# Mutating a nanobody against Spiribacter RecX

The starting design is a 124-residue nanobody, modelled with its three binding loops against a largely helical surface of the regulatory protein RecX from Spiribacter. All structures and outcomes here are computed rather than measured, and real binding may differ.

Target sequence: MADAPEESSPEAIRECCIRLLARREHSRLELQRKLEAREFPRAAIPAVLDALTEENLLSDQRFAEMFARTRCENGQGPMKIRADLQARGIDSAEIDRSLELVDDTWLDYCRAAWRRRFGVAPADRRDWSRQARFLAGRGFSAELVRRVLDETANEADNTDI

Starting design: QVQLQQSGGGLVQAGGSLRLSCAASGRTSSLSVMGWFRQAPGKEREFVGGIGLGTGIITYADSVRGRFTISRDDAKATVYLQMNSLKPEDTAVYYCATSFPGVDILEEGRYPIWGQGTQVTVSS

Co-folded model of the target and the binder:
């Protein structure tokens, strides 16, 4: 009666998932990878993840929306956020939707990232390129980067102080 | 910008009850977790309990399970800690903390936003 493998049962898989989800949101793919790393049977995993999704304990939509908001508030641009969500198994339609649902415009997020790291208009062309490379590395498009850096230069030129 | 305001706390006899509140203000719509921590004099801060704001899953430390209850009022952006059957060992400064997605509810050092703390003293 007590000889069933406790670590291989669907109940054991589900309990592991609940502990992981209790700590934070996960994408389906992220959770699948953690279960495989714990050596749960791959054939038993999909049914458990499907059940958790039906119960709304696991939600790629909720994960992607919250992920995008966190990353843009931490100064990451849309190109990097897209790549990171793709790596976590979120499909293109949900990524697009998540990037559109952030609280501010991407220009505003780019401007905030610039202010946090630099806060001072580029001193010359070499400094402009250095600042631009940082913002591009954060995942902001060349157009957004150019708009932010050009407006900081214009504001510096217009300051009488 | 998210700020946490704590209320409740105070002195109570052993076996008594207290209710702590933690109200969030500012951009609260993207908060993913609310955690309760406590620090007794001369000890390290420890996890008490927390709630995943998306999943609704509530986690308690073993030392308080069955005695403490976490609840929330989303309209007020407030999370409550109902503390029943209080023991002198529960005497501590209690803190609430919150974070955006990606922070593990148990990882104290990863929470960027903390309440000011409230003293709970349980006399024997």
């Amino acid at each position: 009666m007590a000889d069933a493998p406790e670590e291989s049962s669907p109940e054991a898989i589900r309990e592991c998932c609940i502990r992981l989800l209790a700590r934070r949101e996960h994408s389906r793919l992220e959770l699948q990878r953690k279960l495989e790393a714990r050596e749960f049977p791959r054939a038993a995993i999909p049914a458990v993840l499907d059940a958790l999704t039906e119960e709304n304990l696991l939600s790629d939509q909720r994960f992607a929306e919250m992920f995008a908001r966190t990353r843009c508030e931490n100064g990451q641009g849309p190109m990097k956020i897209r790549a990171d969500l793709q790596a976590r198994g979120i499909d293109s339609a949900e990524i697009d939707r998540s990037l559109e649902l952030v609280d501010d415009t991407w220009l505003d997020y780019c401007r905030a990232a610039w202010r946090r790291r630099f806060g001072v208009a580029p001193a010359d062309r070499r400094d402009w390129s250095r600042q631009a490379r940082f913002l591009a590395g954060r995942g902001f498009s060349a157009e957004l980067v150019r708009r932010v850096l050009d407006e900081t230069a214009n504001e510096a030129d217009n300051t009488d102080i | 910008q998210v700020q946490l305001q704590q209320s409740g706390g105070g002195l109570v006899q052993a076996g008594g009850s207290l209710r702590l509140s933690c109200a969030a203000s500012g951009r609260t719509s993207s908060l993913s977790v609310m955690g309760w921590f406590r620090q007794a004099p001369g000890k390290e801060r420890e996890f008490v309990g927390g709630i995943g704001l998306g999943t609704g899953i509530i986690t308690y430390a073993d030392s308080v399970r069955g005695r403490f209850t976490i609840s929330r009022d989303d309209a007020k952006a407030t999370v409550y800690l109902q503390m029943n059957s209080l023991k002198p060992e529960d005497t501590a400064v209690y803190y609430c903390a919150t974070s955006f997605p990606g922070v593990d509810i148990l990882e104290e050092g990863r929470y960027p936003i903390w309440g000011q703390g409230t003293q709970v003293t349980v006399s024997s």

Residues are numbered sequentially along each chain, not by an antibody scheme. In CDR1, R27 forms a salt bridge with target D104, and S30 rests against target R69. In CDR2, I57 sits on a hydrophobic patch made by target L21, A22 and L57. In CDR3, F100 and P101 meet target T70, while the binder's own D104, I105 and L106 gather around target R23.

Each candidate is compared with the parent sequence, the best design up to that point.

## P101V

Binder P101 lies against target M66 and T70, with a backbone hydrogen bond to T70. Of the parent sequence and the P101V candidate, the better predicted binder is the candidate, so V101 is carried forward.

The valine contacts target R69 and T70. Replacing the proline ring may let the loop settle more comfortably while keeping a compact, nonpolar side chain.

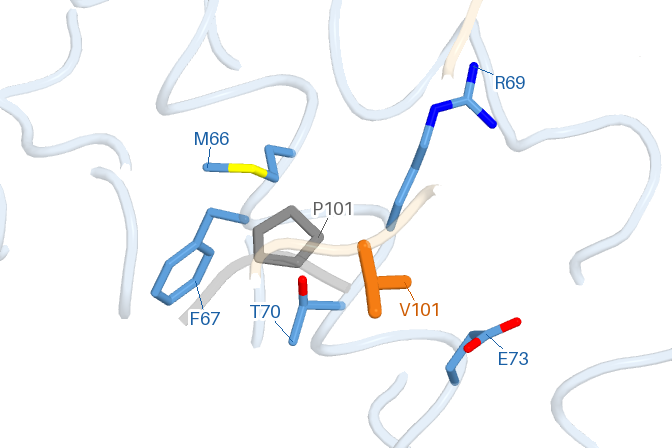
P101V near target M66, R69 and T70, with the old side chain gray, the new one orange and target residues blue. The close-ups each come from a single predicted structure, whose polar contacts are dashed; the text goes by what most predictions agree on, which may be fewer bonds.

## G54F

G54 in CDR2 only grazes target E25, N56 and R62. G54F weakens predicted binding and is dropped.

The candidate cannot be placed reliably on the target. A phenyl ring may be too bulky for this polar spot, or the loop may need glycine's flexibility.

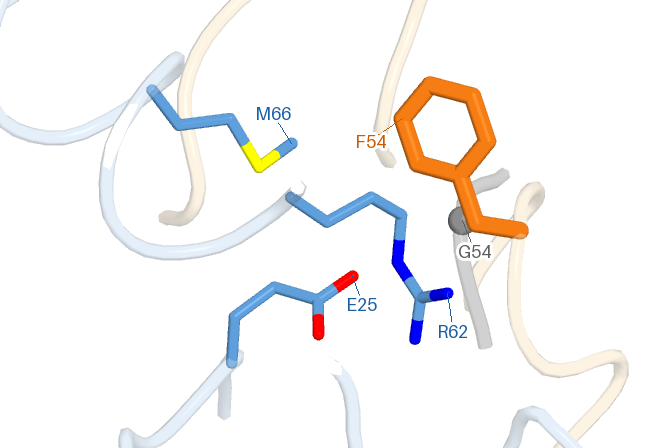
G54F with target E25, R62 and M66.

## F100Y

In the parent sequence, binder F100 makes only light contact with target R69. With F100Y, the modelled interaction is essentially undisturbed, and the parent is retained.

The tyrosine merely brushes target M66 and R69, so its added hydroxyl apparently finds no useful partner.

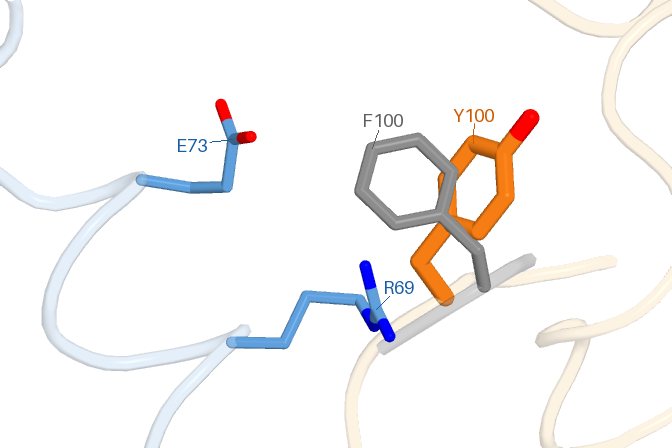
F100Y with target R69 and E73.

## G102R

G102 in CDR3 hydrogen-bonds through its backbone to target T70. Given G102R, predicted binding drops sharply, and glycine stays.

No dependable binding arrangement emerges. Where the backbone approaches the target this closely, there is probably little room for a long, charged side chain.

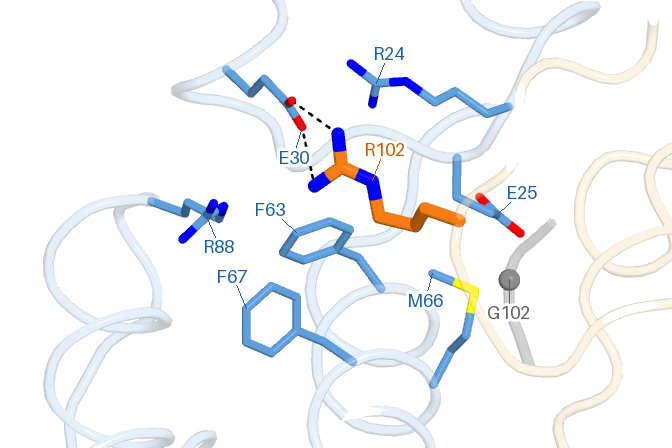
G102R among target R24, E25, F63, M66 and F67.

## S99D

S99 in CDR3 has no consistent contact with the target. After S99D, the expected affinity is much lower, and the mutation is discarded.

The candidate's placement is uncertain, and direct contacts do not explain the loss. One possibility is that the charge disturbs the shape of CDR3.

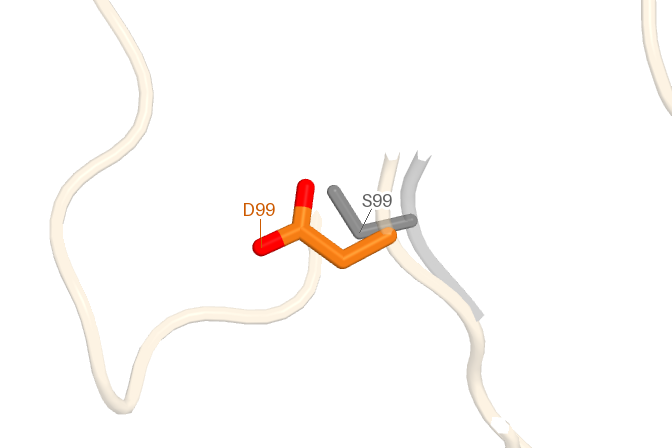
S99D laid onto the parent's pose, with no target residue close enough to draw.

## F100R

Binder F100, still only skimming target R69, now becomes arginine. Between the parent sequence and this candidate, the predictions favor the candidate by a wide margin, and R100 joins V101.

R100 forms a salt bridge with target D103, and elsewhere binder I57 gains contact with target I18. The new charge pair, which neither phenylalanine nor tyrosine can offer, seems to outweigh any repulsion from nearby target R69.

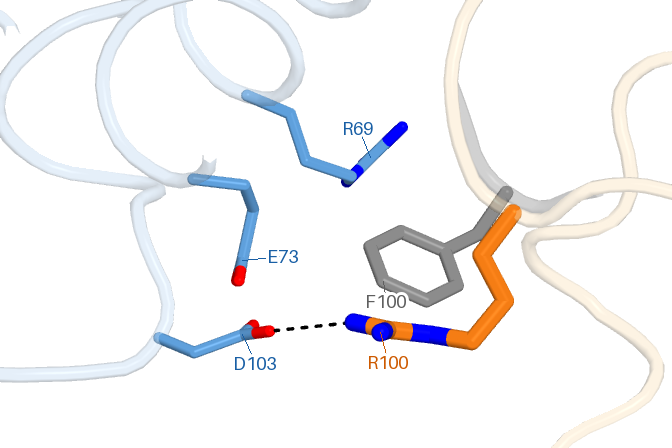
F100R with target R69, E73 and D103.

## G52M

G52 in CDR2 makes no lasting contact with the target. G52M has little effect on predicted binding and is not adopted.

The methionine reaches target A22 and R24, and binder T55 settles against target L57. The cost of accommodating a flexible side chain may cancel the benefit of this extra packing.

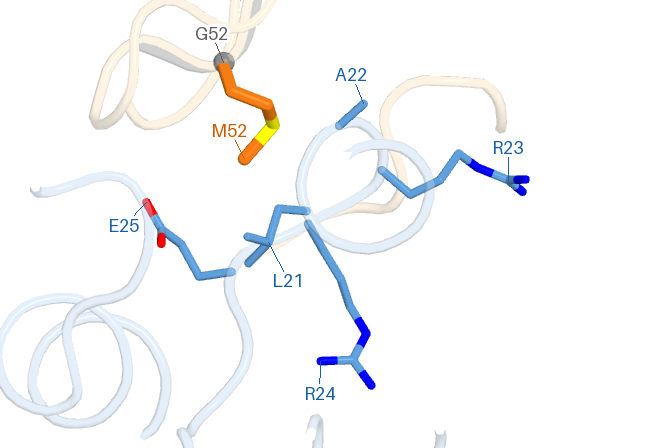
G52M beside target L21 through E25.

## G54Y

Binder G54, at the fringe of target E25, N56 and R62, is replaced by tyrosine. Due to G54Y, the modelled interaction is undermined, so glycine remains.

The ring lies against target R62 and M66, and binder T55 gains contact with target L57. As with phenylalanine, bulk or lost backbone freedom may cost more than new contacts return.

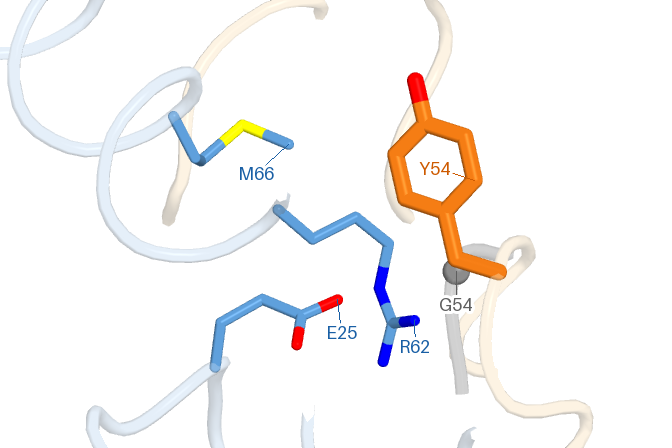
G54Y with target E25, R62 and M66.

## I57K

Binder I57 covers target I18, L21, A22 and L57. With I57K, computed binding falls steeply, and isoleucine is kept.

The complex has no well-defined arrangement. Lysine would bring a charge onto a nonpolar patch, probably shedding water without gaining a partner in return.

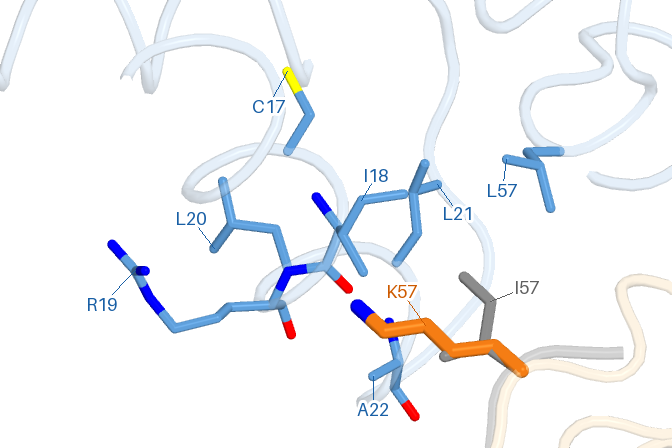
I57K laid onto the parent's pose, near target I18, L21, A22 and L57.

## T55V

T55 in CDR2 lightly touches target L21, E25, L57 and R62. After T55V, the predicted affinity is lower, and the parent stands.

The valine does nestle against target L57. Since the two side chains are similar in shape, the loss suggests that threonine's hydroxyl better suits this partly charged neighborhood.

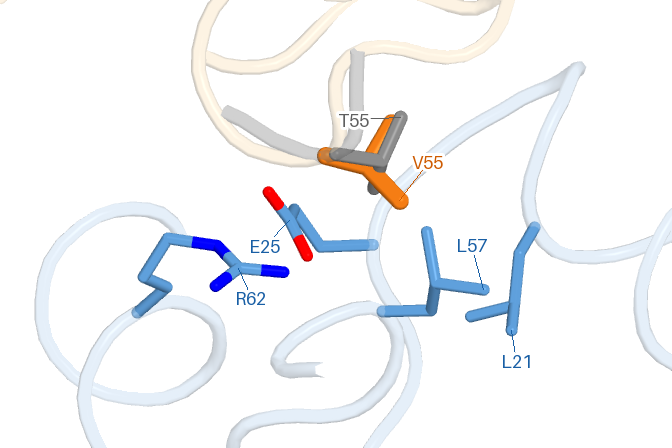
T55V with target L21, E25, L57 and R62.

## L106Y

L106 in CDR3 leans on target R23. Of the parent sequence and the L106Y candidate, neither is clearly the better predicted binder, so leucine stays.

Tyrosine rests on the same arginine, suggesting that either side chain supplies enough surface for this contact.

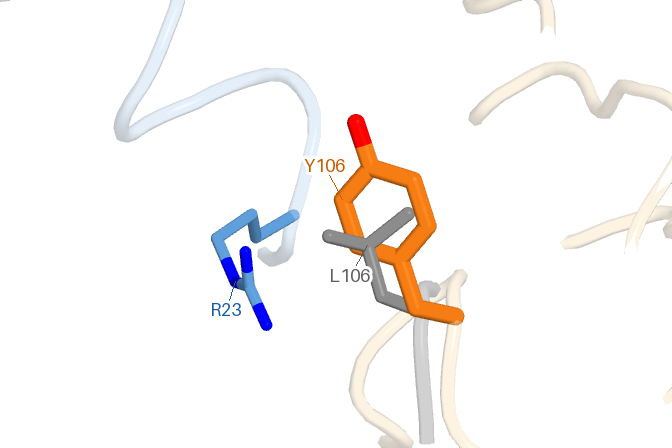
L106Y beside target R23.

## V101E

Binder V101 now sits against target R69, T70 and E73. V101E weakens computed binding and is set aside.

Of those contacts, glutamate keeps only T70, and binder S32 also loses its contact with target M66. A carboxylate may be repelled by target E73, which neutral valine can approach freely.

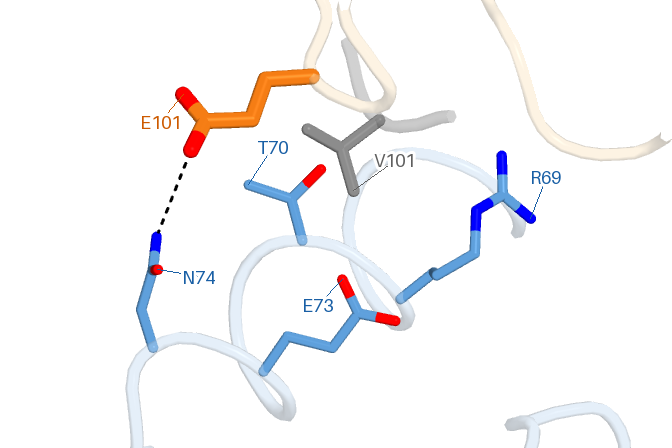
V101E with target R69, T70, E73 and N74.

## S32R

S32 in CDR1 is tucked against target M66. Due to S32R, the predicted interaction is severely undermined, and serine is retained.

The arginine forms a salt bridge with target E65 but also comes close to the positive charge of target R69. Repulsion, crowding and loss of the M66 contact may together outweigh the bridge.

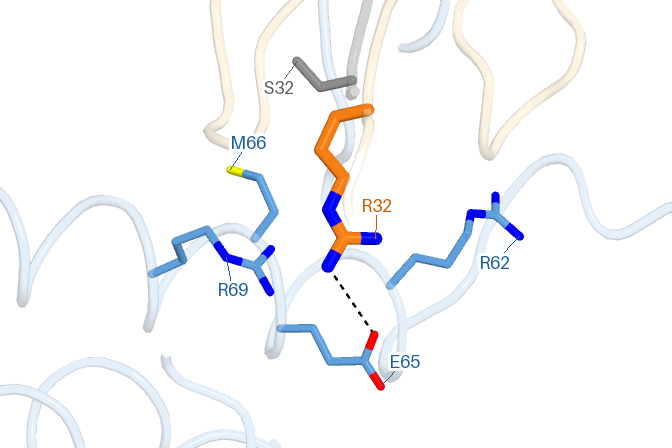
S32R with target R62, E65, M66 and R69.

## S30R

S30 in CDR1 has only a glancing contact with target R69 in the parent sequence. Given S30R, predicted binding rises, and R30 is carried forward with R100 and V101.

R30 lies along target R69, makes a backbone hydrogen bond to it, and also hydrogen-bonds to the backbone of target L101. These gains appear to compensate for the neighboring positive charges and for binder V101 losing contact with R69.

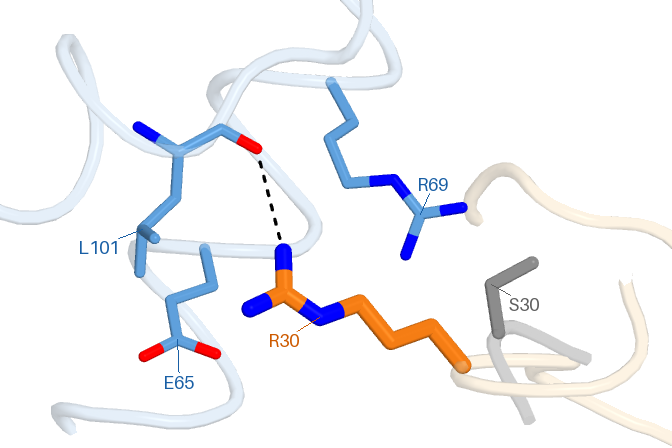
S30R with target E65, R69 and L101.

## E108G

E108 in CDR3 does not steadily engage the target. After E108G, the expected affinity is about the same, and the parent is unchanged.

Glycine has no steady contact either, consistent with a position outside the interface. Binder V101 regains contact with target R69, without evident benefit.

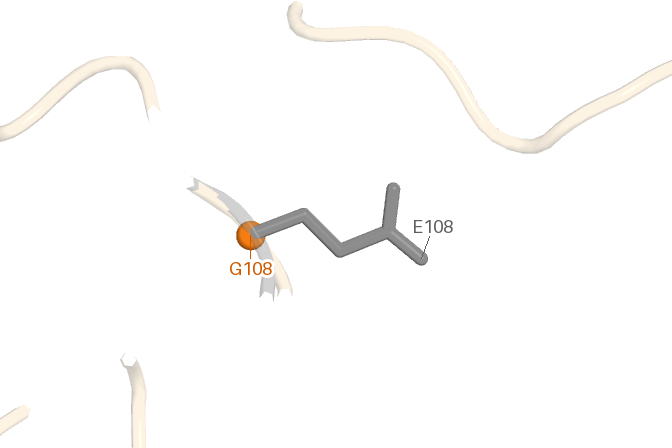
E108G, with no target residue near enough to be shown.

## V103E

V103 in CDR3 just brushes target R23 and R24. Of the parent sequence and the V103E candidate, the parent is by far the better predicted binder and is kept.

Despite the nearby arginines, the candidate finds no reliable placement. Valine's faint contacts do not explain this, though it may help shape the loop in a way glutamate cannot.

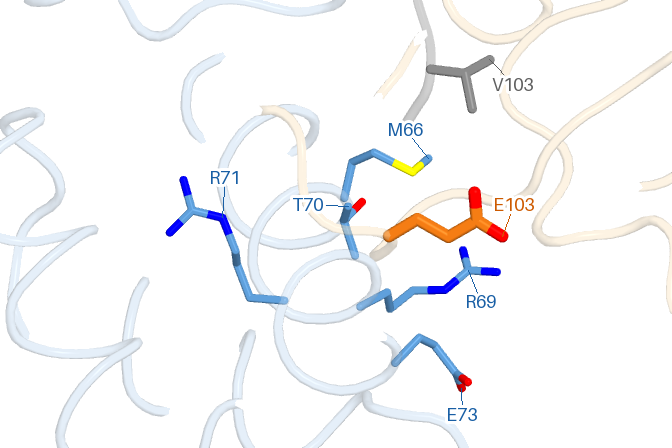
V103E laid onto the parent's pose, with target M66, R69, T70, R71 and E73.

## G54R

Binder G54, still in marginal contact with target E25, N56 and R62, becomes arginine. G54R greatly weakens predicted binding and is rejected.

No trustworthy pose results. Like the aromatic replacements, arginine probably crowds or constrains the loop, and repulsion from target R62 may add to the penalty.

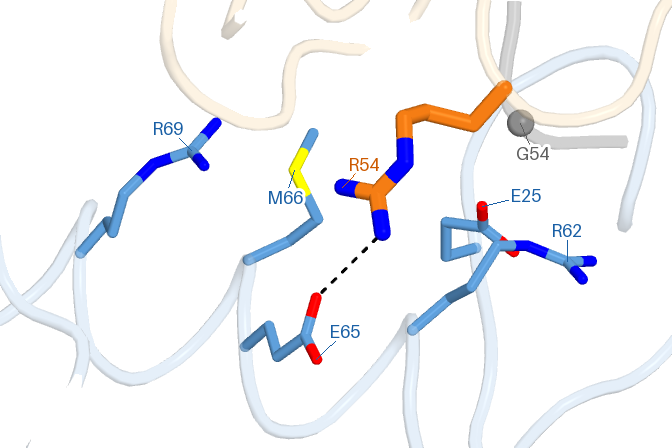
G54R with target E25, R62, E65, M66 and R69.

## S30R + F100R + P101V

The best design overall carries S30R + F100R + P101V. It is predicted to bind far better than the starting design, and its interface is modelled with confidence.

Final design: QVQLQQSGGGLVQAGGSLRLSCAASGRTSRLSVMGWFRQAPGKEREFVGGIGLGTGIITYADSVRGRFTISRDDAKATVYLQMNSLKPEDTAVYYCATSRVGVDILEEGRYPIWGQGTQVTVSS

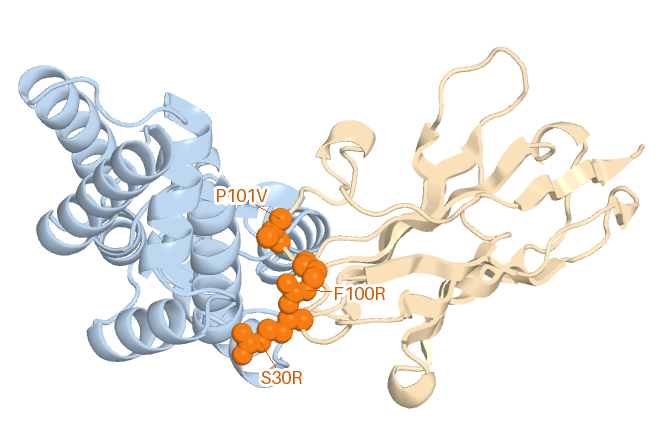
The whole complex, with the target pale blue, the binder pale orange and the side chains of S30R + F100R + P101V as orange spheres.

The predictions favor a binder that engages several neighboring parts of RecX. The patch of target I18, L21, A22 and L57 suits a hydrophobic side chain at binder position 57. Target R23 takes a salt bridge from binder D104, a backbone hydrogen bond from I105, and packing from leucine or tyrosine at 106. Target T70 and E73 suit a compact, neutral valine at 101, followed by a glycine whose backbone bonds to T70. Around target R69, the favored binder residues are arginines that reach polar partners: R100 joins R27 in pairing with target D103, and R30 reaches the backbone of target L101.

The predictions disfavor large side chains at binder positions 32, 54 and 102, lysine at 57, acidic residues at 99, 101 and 103, and loss of the hydroxyl at 55. An added contact or salt bridge is not enough by itself, and seems to help only where the loop can accommodate the side chain that makes it.